Scientist: The target is a HEAT repeat domain-containing protein from Sphingobacteriaceae.

Target sequence: MKDNDLKTYRQMLDALQFKELEYALGKLSFGDRKDAIHLLAYNSDTDESNLTIYTFLQSLLYKHESVEVHFFASQVMAFTLNHVDKAELIGLFHALRASELDPQDADILEYLLYFNHIPEKLLGDGKAIEIAKQVILKKPESKAAQLTLAKLAYK

Starting minibinder: MKKRKKRLLKLMEQLAEQALFFDSPVVREPLLRYFRIVLAEYLSASDGDEISPEEARKLRRLYRPLE

The predicted pose of the binder on its target:
């Protein structure tokens, strides 16, 4: 993705031109679109976080709620912006919502275990054990689920 | 520049830790893709010169387990 394109996307975001931004990002491959959103969320040149990117993602969900956008919003908040107060909690909300929309997806269930793995334990141990057991039934090789059960099931 | 490099390094450390926690490509691939972007920005922040041997070892320790 070119630097001039990123500058244009930032201008659209800062001007709250969400329809224009969605259209412009829609021309990118799936991977490049994800990359652009991470770079819009955190500008390493200026050490600035732009929470308006979260508002943009929510506008997409409001128009058409999807597992994909919830999952990506969770990753942006829990990883890219995790230095922002309460960002990991916002990430958990979107992860839970993604799981509600696709309850059989073992990858989303495995992802939820991260929120128990972090020191804050935003996802409680009882829920994490329950989820890890479900993950193991579908993905016996899941290291995240195995680790969760090993750490928690003996207490 | 040094503040930027410190932030980028901390972000790389977090992404590497998170990627190692997951087996799923659905979760792991976006993290690895973003890690590579952050790494490229870190190297660019070095003004094109080769990074120090100490920096190189630190970056290799982060990158190697992700391979």
């Amino acid at each position: 993705m070119k630097d001039n394109d990123l500058k244009t996307y930032r201008q659209m975001l800062d001007a709250l031109q969400f329809k224009e931004l969605e259209y412009a990002l829609g021309k990118l491959s799936f991977g490049d679109r994800k990359d652009a959103i991470h770079l819009l969320a955190y500008n390493s040149d200026t050490d600035e976080s732009n929470l308006t990117i979260y508002t943009f993602l929510q506008s997409l969900l409001y128009k058409h709620e999807s597992v994909e956008v919830h999952f990506f919003a969770s990753q942006v908040m829990a990883f890219t912006l995790n230095h922002v107060d309460k960002a990991e909690l916002i990430g958990l909300f979107h992860a839970l919502r993604a799981s509600e929309l696709d309850p059989q997806d073992a990858d989303i269930l495995e992802y939820l275990l991260y929120f128990n793995h972090i020191p804050e334990k935003l996802l409680g141990d009882g829920k994490a054990i329950e989820i890890a057991k479900q993950v193991i039934l579908k993905k016996p090789e899941s290291k995240a689920a195995q680790l969760t059960l090993a750490k928690l099931a003996y207490k | 520049m040094k503040k930027r490099k410190k932030r980028l390094l901390k972000l790389m450390e977090q992404l590497a830790e998170q990627a190692l926690f997951f087996d799923s490509p659905v979760v792991r691939e976006p993290l690895l893709r973003y890690f590579r972007i952050v790494l490229a920005e870190y190297l660019s922040a070095s003004d094109g010169d080769e990074i120090s041997p100490e920096e190189a070892r630190k970056l290799r320790r982060l990158y190697r387990p992700l391979e």

Colleague: All structures and binding effects here are computed rather than measured, and may be mistaken.

Scientist: What happens with binder Asp23 to Ser, in a loop, together with Pro30 to Asn, in helix 2?

Colleague: The starting design has no reliable placement, so neither old residue has known contacts. Computed binding goes up sharply, and this variant becomes the current lead. Ser23 hydrogen-bonds to target Glu110 and the Lys143 backbone, and Asn30 to target Lys34 and Gln75. Removing a negative charge near Glu110 may help, as may removing a helix-straining proline, but their effects can't be separated.

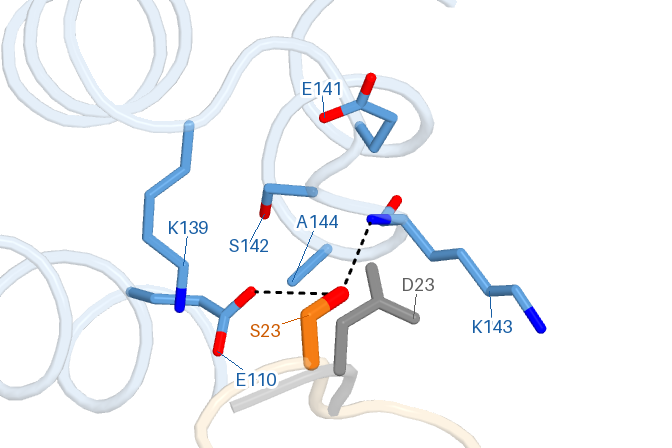
Asp23 to Ser near target Glu110, Lys139 and Lys143, with the old side chain gray, the new one orange and target residues blue. Each close-up shows one of several predicted models, with close polar atoms joined by dashes; the discussion ignores those that don't recur across predictions.

Scientist: What about Ser24 to His, in the same loop?

Colleague: Ser24 rests against target Asp107, and its backbone hydrogen-bonds to Glu110. The variant is much less likely to bind, by the model, and has no dependable pose. The histidine ring is probably too bulky here.

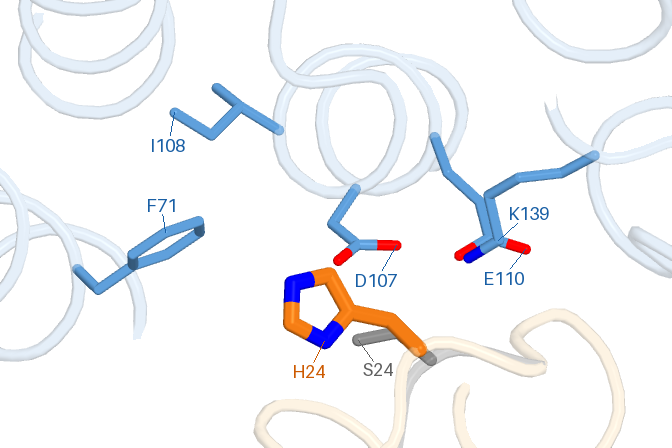
Ser24 to His, with target Asp107 and Glu110.

Scientist: And Gln14 to Glu, in helix 1?

Colleague: Gln14 only grazes target Phe79 and Asn82. Predicted affinity is essentially unchanged, so the lead stays. Glu14 brushes Asn82, and binder Asn30 now leans on target Gln75. So peripheral a position seems indifferent to the added charge.

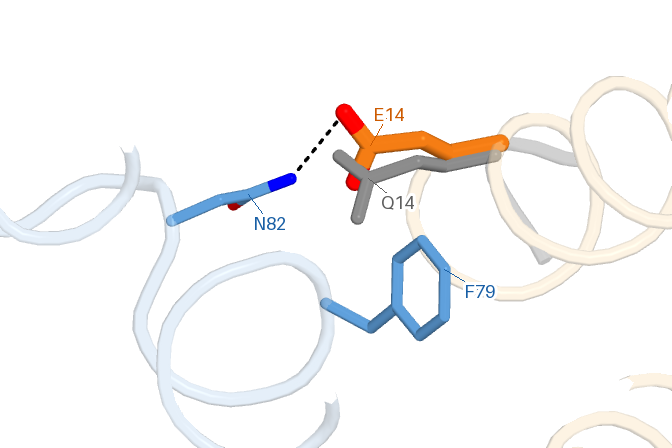
Gln14 to Glu, beside target Phe79 and Asn82.

Scientist: How does Val26 to Asn fare, in helix 2?

Colleague: Val26 makes faint contact with target Phe71. The modelled interaction gets stronger, and the substitution is kept. Asn26 packs against Phe71 and hydrogen-bonds to target Gln75, which binder Asn30 also presses against. The likely advantage is an amide that pairs with glutamine as valine cannot.

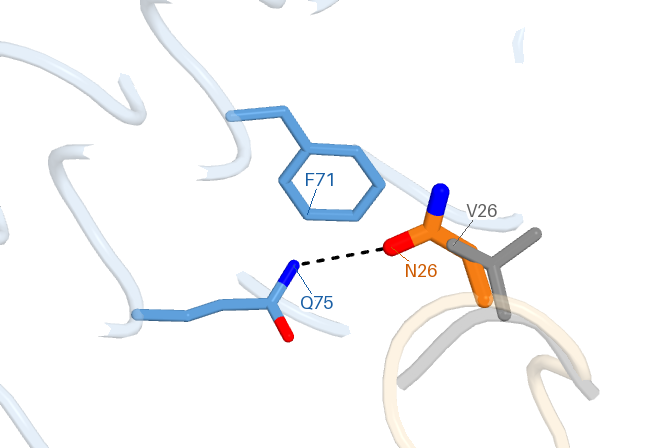
Val26 to Asn, with target Phe71 and Gln75.

Scientist: What does Lys10 to Arg do in helix 1?

Colleague: Lys10 has no lasting contact with the target. Computed binding holds level, and the lysine stays. Arg10 finds no partner either. A salt bridge appears between binder Glu29 and target Lys34, without evident benefit.

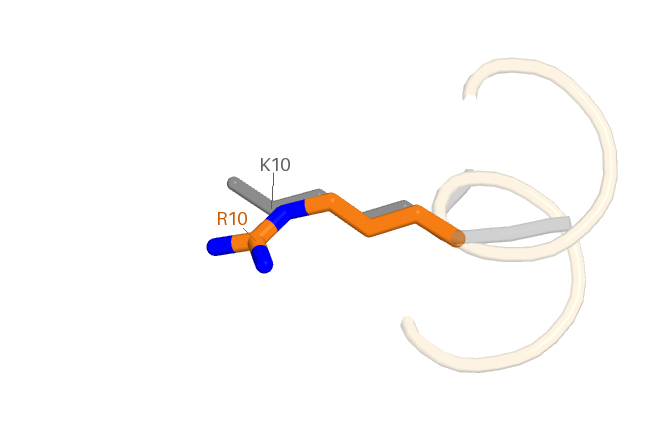
Lys10 to Arg, with no target residue near enough to draw.

Scientist: Suppose we pair Ser23 to His with Asn30 to Trp?

Colleague: In the current lead, Ser23 hydrogen-bonds to target Glu110 and Lys139. Asn30 hydrogen-bonds to target His38 and Gln75 and packs against Phe72 and Gln75. The variant underperforms badly in silico, with no trustworthy placement. Both substitutions put rings where small polar groups fit, so either could be crowding the interface.

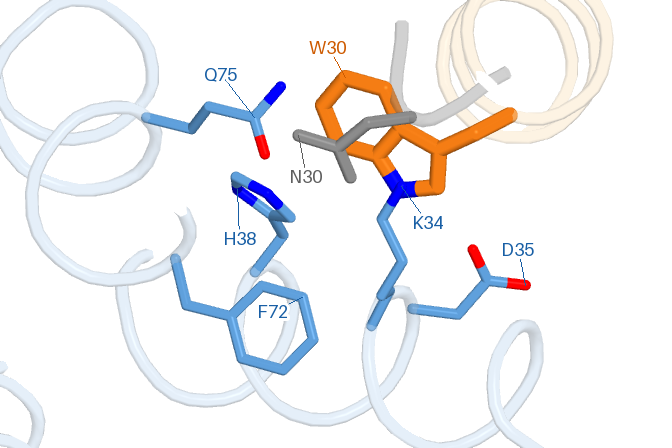
Asn30 to Trp, among target Lys34, His38, Phe72 and Gln75.

Scientist: What about Gln14 to Glu combined with Ala40 to Asp, in helix 2?

Colleague: Gln14 skims target Asn82, while Ala40 has no regular partner. The modelled interaction is about as strong as before, and neither is kept. Glu14 still skims Asn82 and Asp40 engages nothing, which probably explains the indifference.

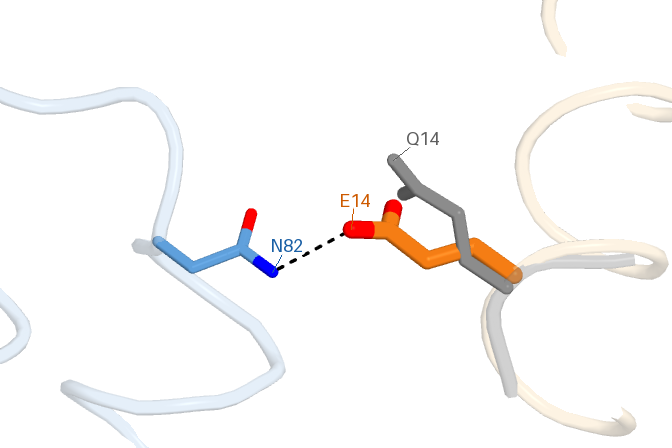
Gln14 to Glu, next to target Asn82.

Scientist: And Gln14 to Glu alone, on the current lead?

Colleague: From that same light touch on target Asn82, predicted affinity hardly moves, so Gln14 remains. Glu14 makes no persistent contact, suggesting there was little to lose.

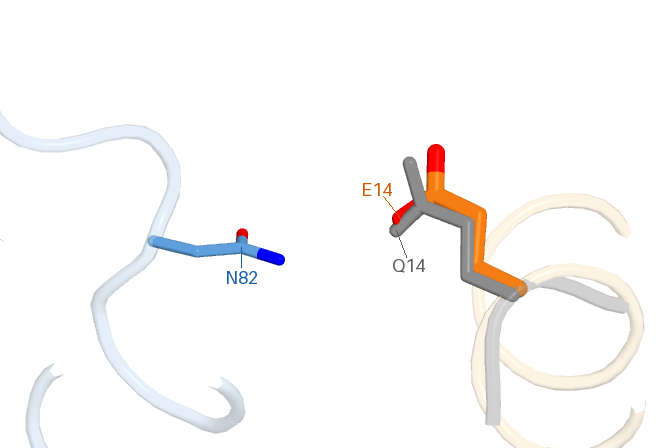
Gln14 to Glu, shown with target Asn82.

Scientist: Further along helix 1, what about Gln18 to Ile?

Colleague: Gln18 lies against target Phe79 and Tyr114 and hydrogen-bonds to the tyrosine. Computed binding goes down, and the variant is set aside. Ile18 still packs against both rings but cannot form the hydrogen bond. Even among aromatics, a polar tip appears useful.

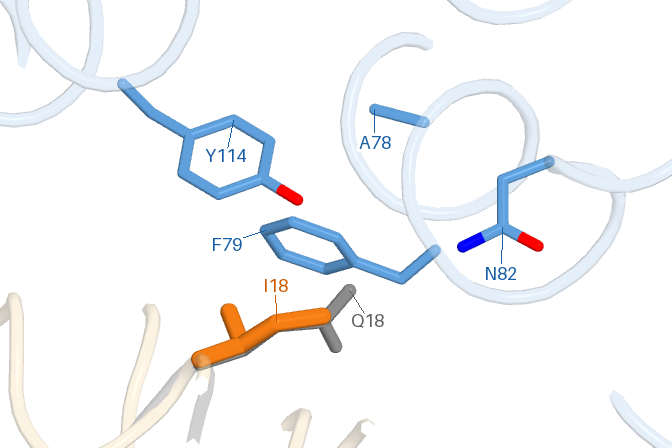
Gln18 to Ile, with target Phe79 and Tyr114.

Scientist: How about Ser23 to Gln plus Arg33 to Glu, in helix 2?

Colleague: Ser23 bonds to target Glu110 and Lys139. Arg33 forms salt bridges with target Asp32 and Asp35, packs against Gly31 and hydrogen-bonds to its backbone. Predicted affinity decreases steeply, and no convincing pose remains. Glutamate would likely be repelled by those aspartates, though the longer side chain at 23 may also contribute.

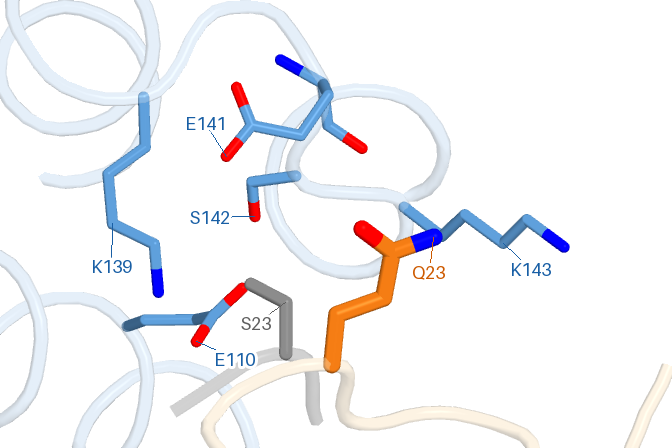
Ser23 to Gln, near target Glu110 and Lys139.

Scientist: What if the only substitution is Arg33 to Met?

Colleague: That replaces the same contacts with target Gly31, Asp32 and Asp35. The modelled interaction gets far weaker, and the binder has no settled position. Methionine is similarly long, but presumably cannot replace arginine's charge and hydrogen bonds.

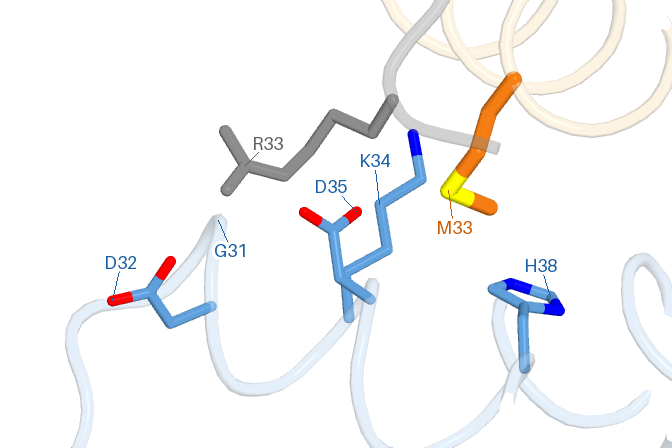
Arg33 to Met, facing target Gly31, Asp32 and Asp35.

Scientist: And Arg7 to Asn, early in helix 1?

Colleague: Arg7 packs against target Asp47, forms a salt bridge with it and hydrogen-bonds to the backbone of target Ser44. This variant is less likely to bind, by the model, and is dropped. Asn7 only brushes target Tyr42 and Asp47. Binder Arg4 loses a hydrogen bond to target Ser44, although binder Leu8 and Val27 gain packing on target Ser44 and Gln75, respectively. Asparagine seems to lack the reach and charge this acidic loop favors.

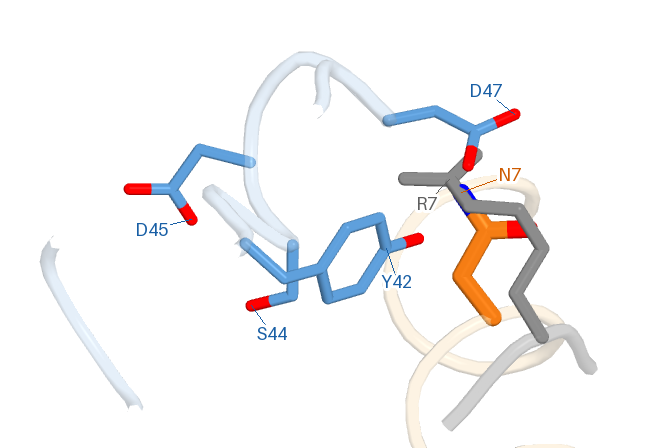
Arg7 to Asn, with target Tyr42, Ser44 and Asp47.

Scientist: What about the binder's own Ser44 to Glu, in helix 2, with Asp49 to Gly in the following loop?

Colleague: Neither old residue touches the target consistently. The variant outperforms the current lead in silico and replaces it. The new residues make no steady contacts either, so the interface doesn't explain the gain. Glutamate might favor the helix and glycine the turn, but that is conjecture.

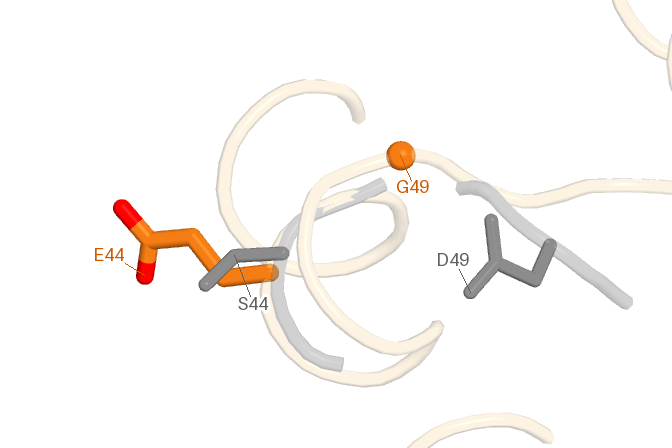
Ser44 to Glu and Asp49 to Gly, with no target residue close enough to show.

Scientist: How does Arg33 to Lys do?

Colleague: Arg33 still holds target Gly31, Asp32 and Asp35. Computed binding goes down drastically, leaving no credible pose. Positive charge alone is apparently insufficient. Arginine's broad guanidinium group can probably bridge carboxylate and backbone oxygens in a way that neither lysine nor methionine can.

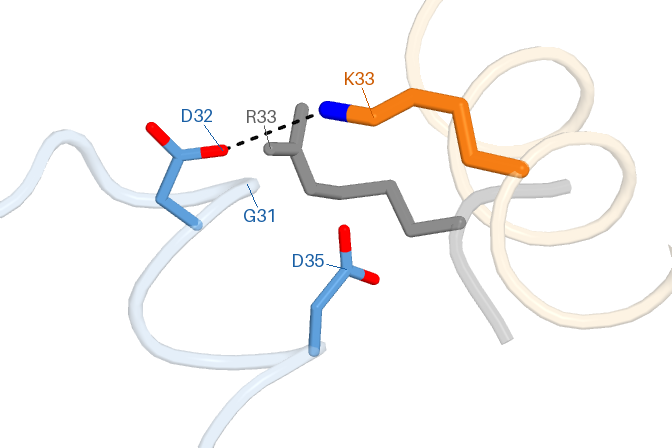
Arg33 to Lys, by target Gly31, Asp32 and Asp35.

Scientist: What happens with Gln14 to Glu, Ser24 to Ala and, in helix 3, Leu66 to Phe?

Colleague: Gln14 grazes target Phe79 and Asn82, Ser24 contacts target Asp107 and Glu110, and Leu66 has no stable partner. Predicted affinity increases, and all three are carried forward. Ala24 retains the Asp107 packing and the backbone bond to Glu110, so the serine hydroxyl looks dispensable. Glu14 brushes Asn82, and Phe66 makes no steady contact. These contacts don't account for the gain, and no single substitution can be credited.

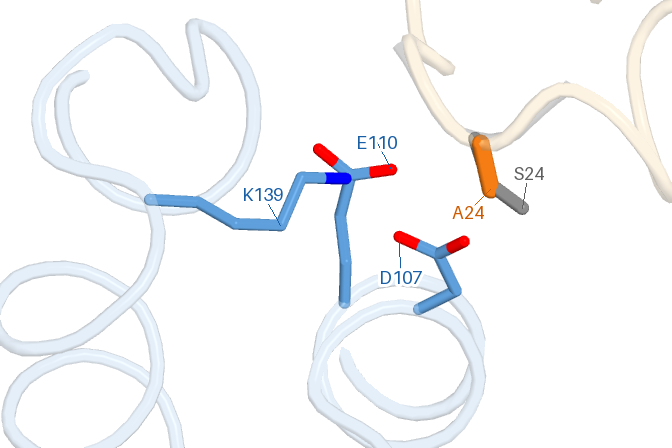
Ser24 to Ala, with target Asp107 and Glu110.

Scientist: And Leu11 to Lys, in helix 1?

Colleague: Leu11 has no sustained contact with the target. This variant is more likely to bind, by the model, and becomes the current lead. Lys11 hydrogen-bonds to target Asn82 and the Phe79 backbone. Its long, amine-tipped chain seems to reach oxygens that leucine cannot use.

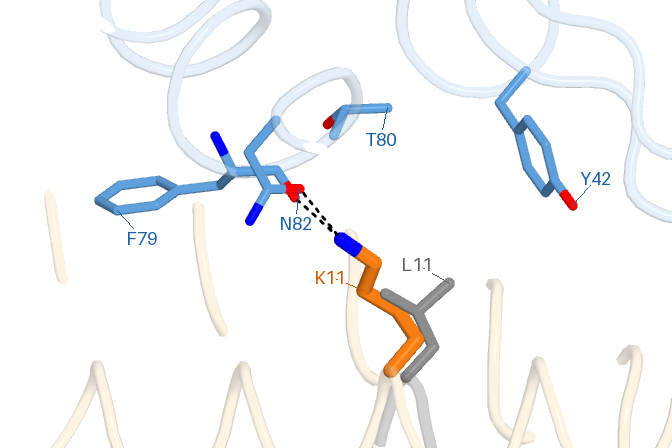
Leu11 to Lys, near target Phe79 and Asn82.

Scientist: Within helix 2, what about Asn30 to His, Leu31 to Tyr and Tyr34 to Ala?

Colleague: Binder Asn30 hydrogen-bonds to target Lys34 and Gln75 and also lies against Phe72. Binder Leu31 packs against target Phe79, and binder Tyr34 against target His38 and Thr80. The modelled interaction gets much weaker, with no reliable arrangement, so the lead stands. Crowding at 30 or 31, or a cavity at 34, could each be responsible.

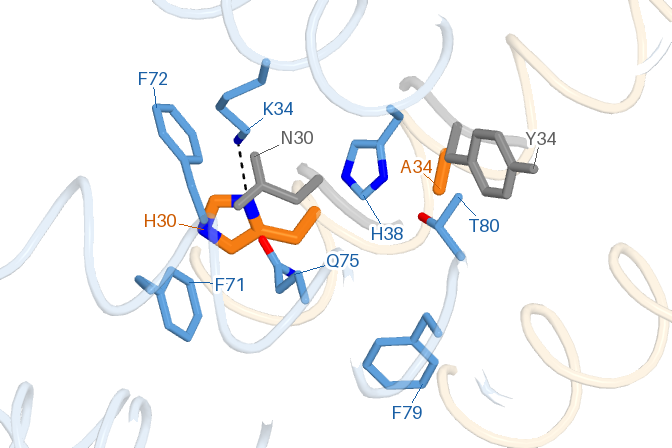
Asn30 to His and Tyr34 to Ala, with target Lys34, His38, Phe72, Gln75 and Thr80.

Scientist: What does Leu8 to Arg do in helix 1?

Colleague: Leu8 has just a glancing contact with target Ser44. Predicted affinity decreases greatly, and the pose becomes uncertain. So small a contact doesn't explain that. Perhaps leucine supports the binder's own fold.

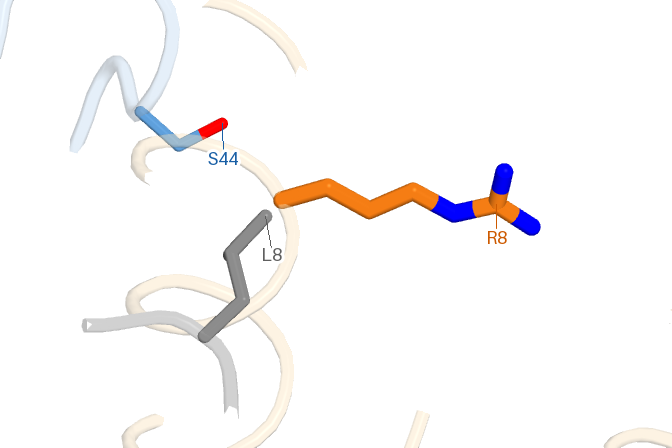
Leu8 to Arg, laid onto the earlier design's pose, with target Ser44.

Scientist: Which design comes out best overall?

Colleague: The one reached with Leu11 to Lys, which also carries Glu14, Ser23, Ala24, Asn26, Asn30, Glu44, Gly49 and Phe66. It far outperforms the start in silico and has a confidently predicted interface.

Its sequence: MKKRKKRLLKKMEELAEQALFFSAPNVRENLLRYFRIVLAEYLEASDGGEISPEEARKLRRLYRPFE

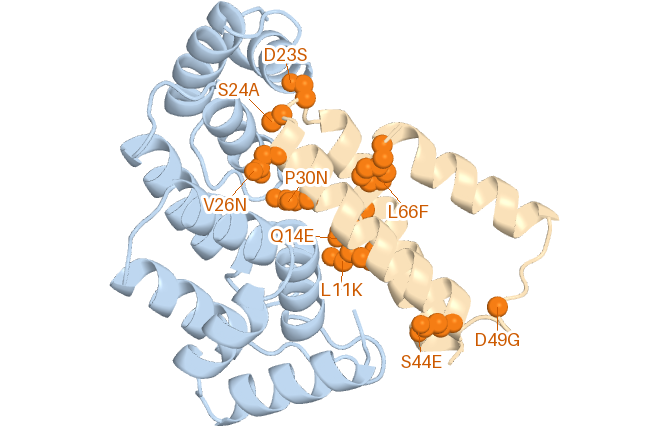
The whole final complex, with the target pale blue, the binder pale orange and side chains that differ from the start as orange spheres.

Scientist: So what does this target want from a binder?

Colleague: The predictions favor arginines facing its acidic patches: binder Arg33 at target Gly31 and Asp35, and binder Arg4 and Arg7 at target Asp45 and Asp47. Between these, binder Phe21, Phe22, Val27 and Leu31 cover a hydrophobic surface that includes target Phe79, Tyr111 and Tyr114, while binder Tyr34 rests on target His38 and Thr80. None of those nonpolar or aromatic positions was varied alone.

They also favor well-placed hydrogen-bonding groups: binder Lys11 for target Asn82, Gln18 for target Tyr114, and Asn26 and Asn30 for target Gln75. Beside target Asp107 and Glu110, small residues suit the binder's loop, with serine at 23 and serine or alanine at 24.

The model argues against replacing binder Arg33, even with lysine, and against asparagine at 7, arginine at 8, isoleucine at 18 or histidine at 24. Larger side chains at 23 and 30 also look risky, though that evidence comes only from combined substitutions.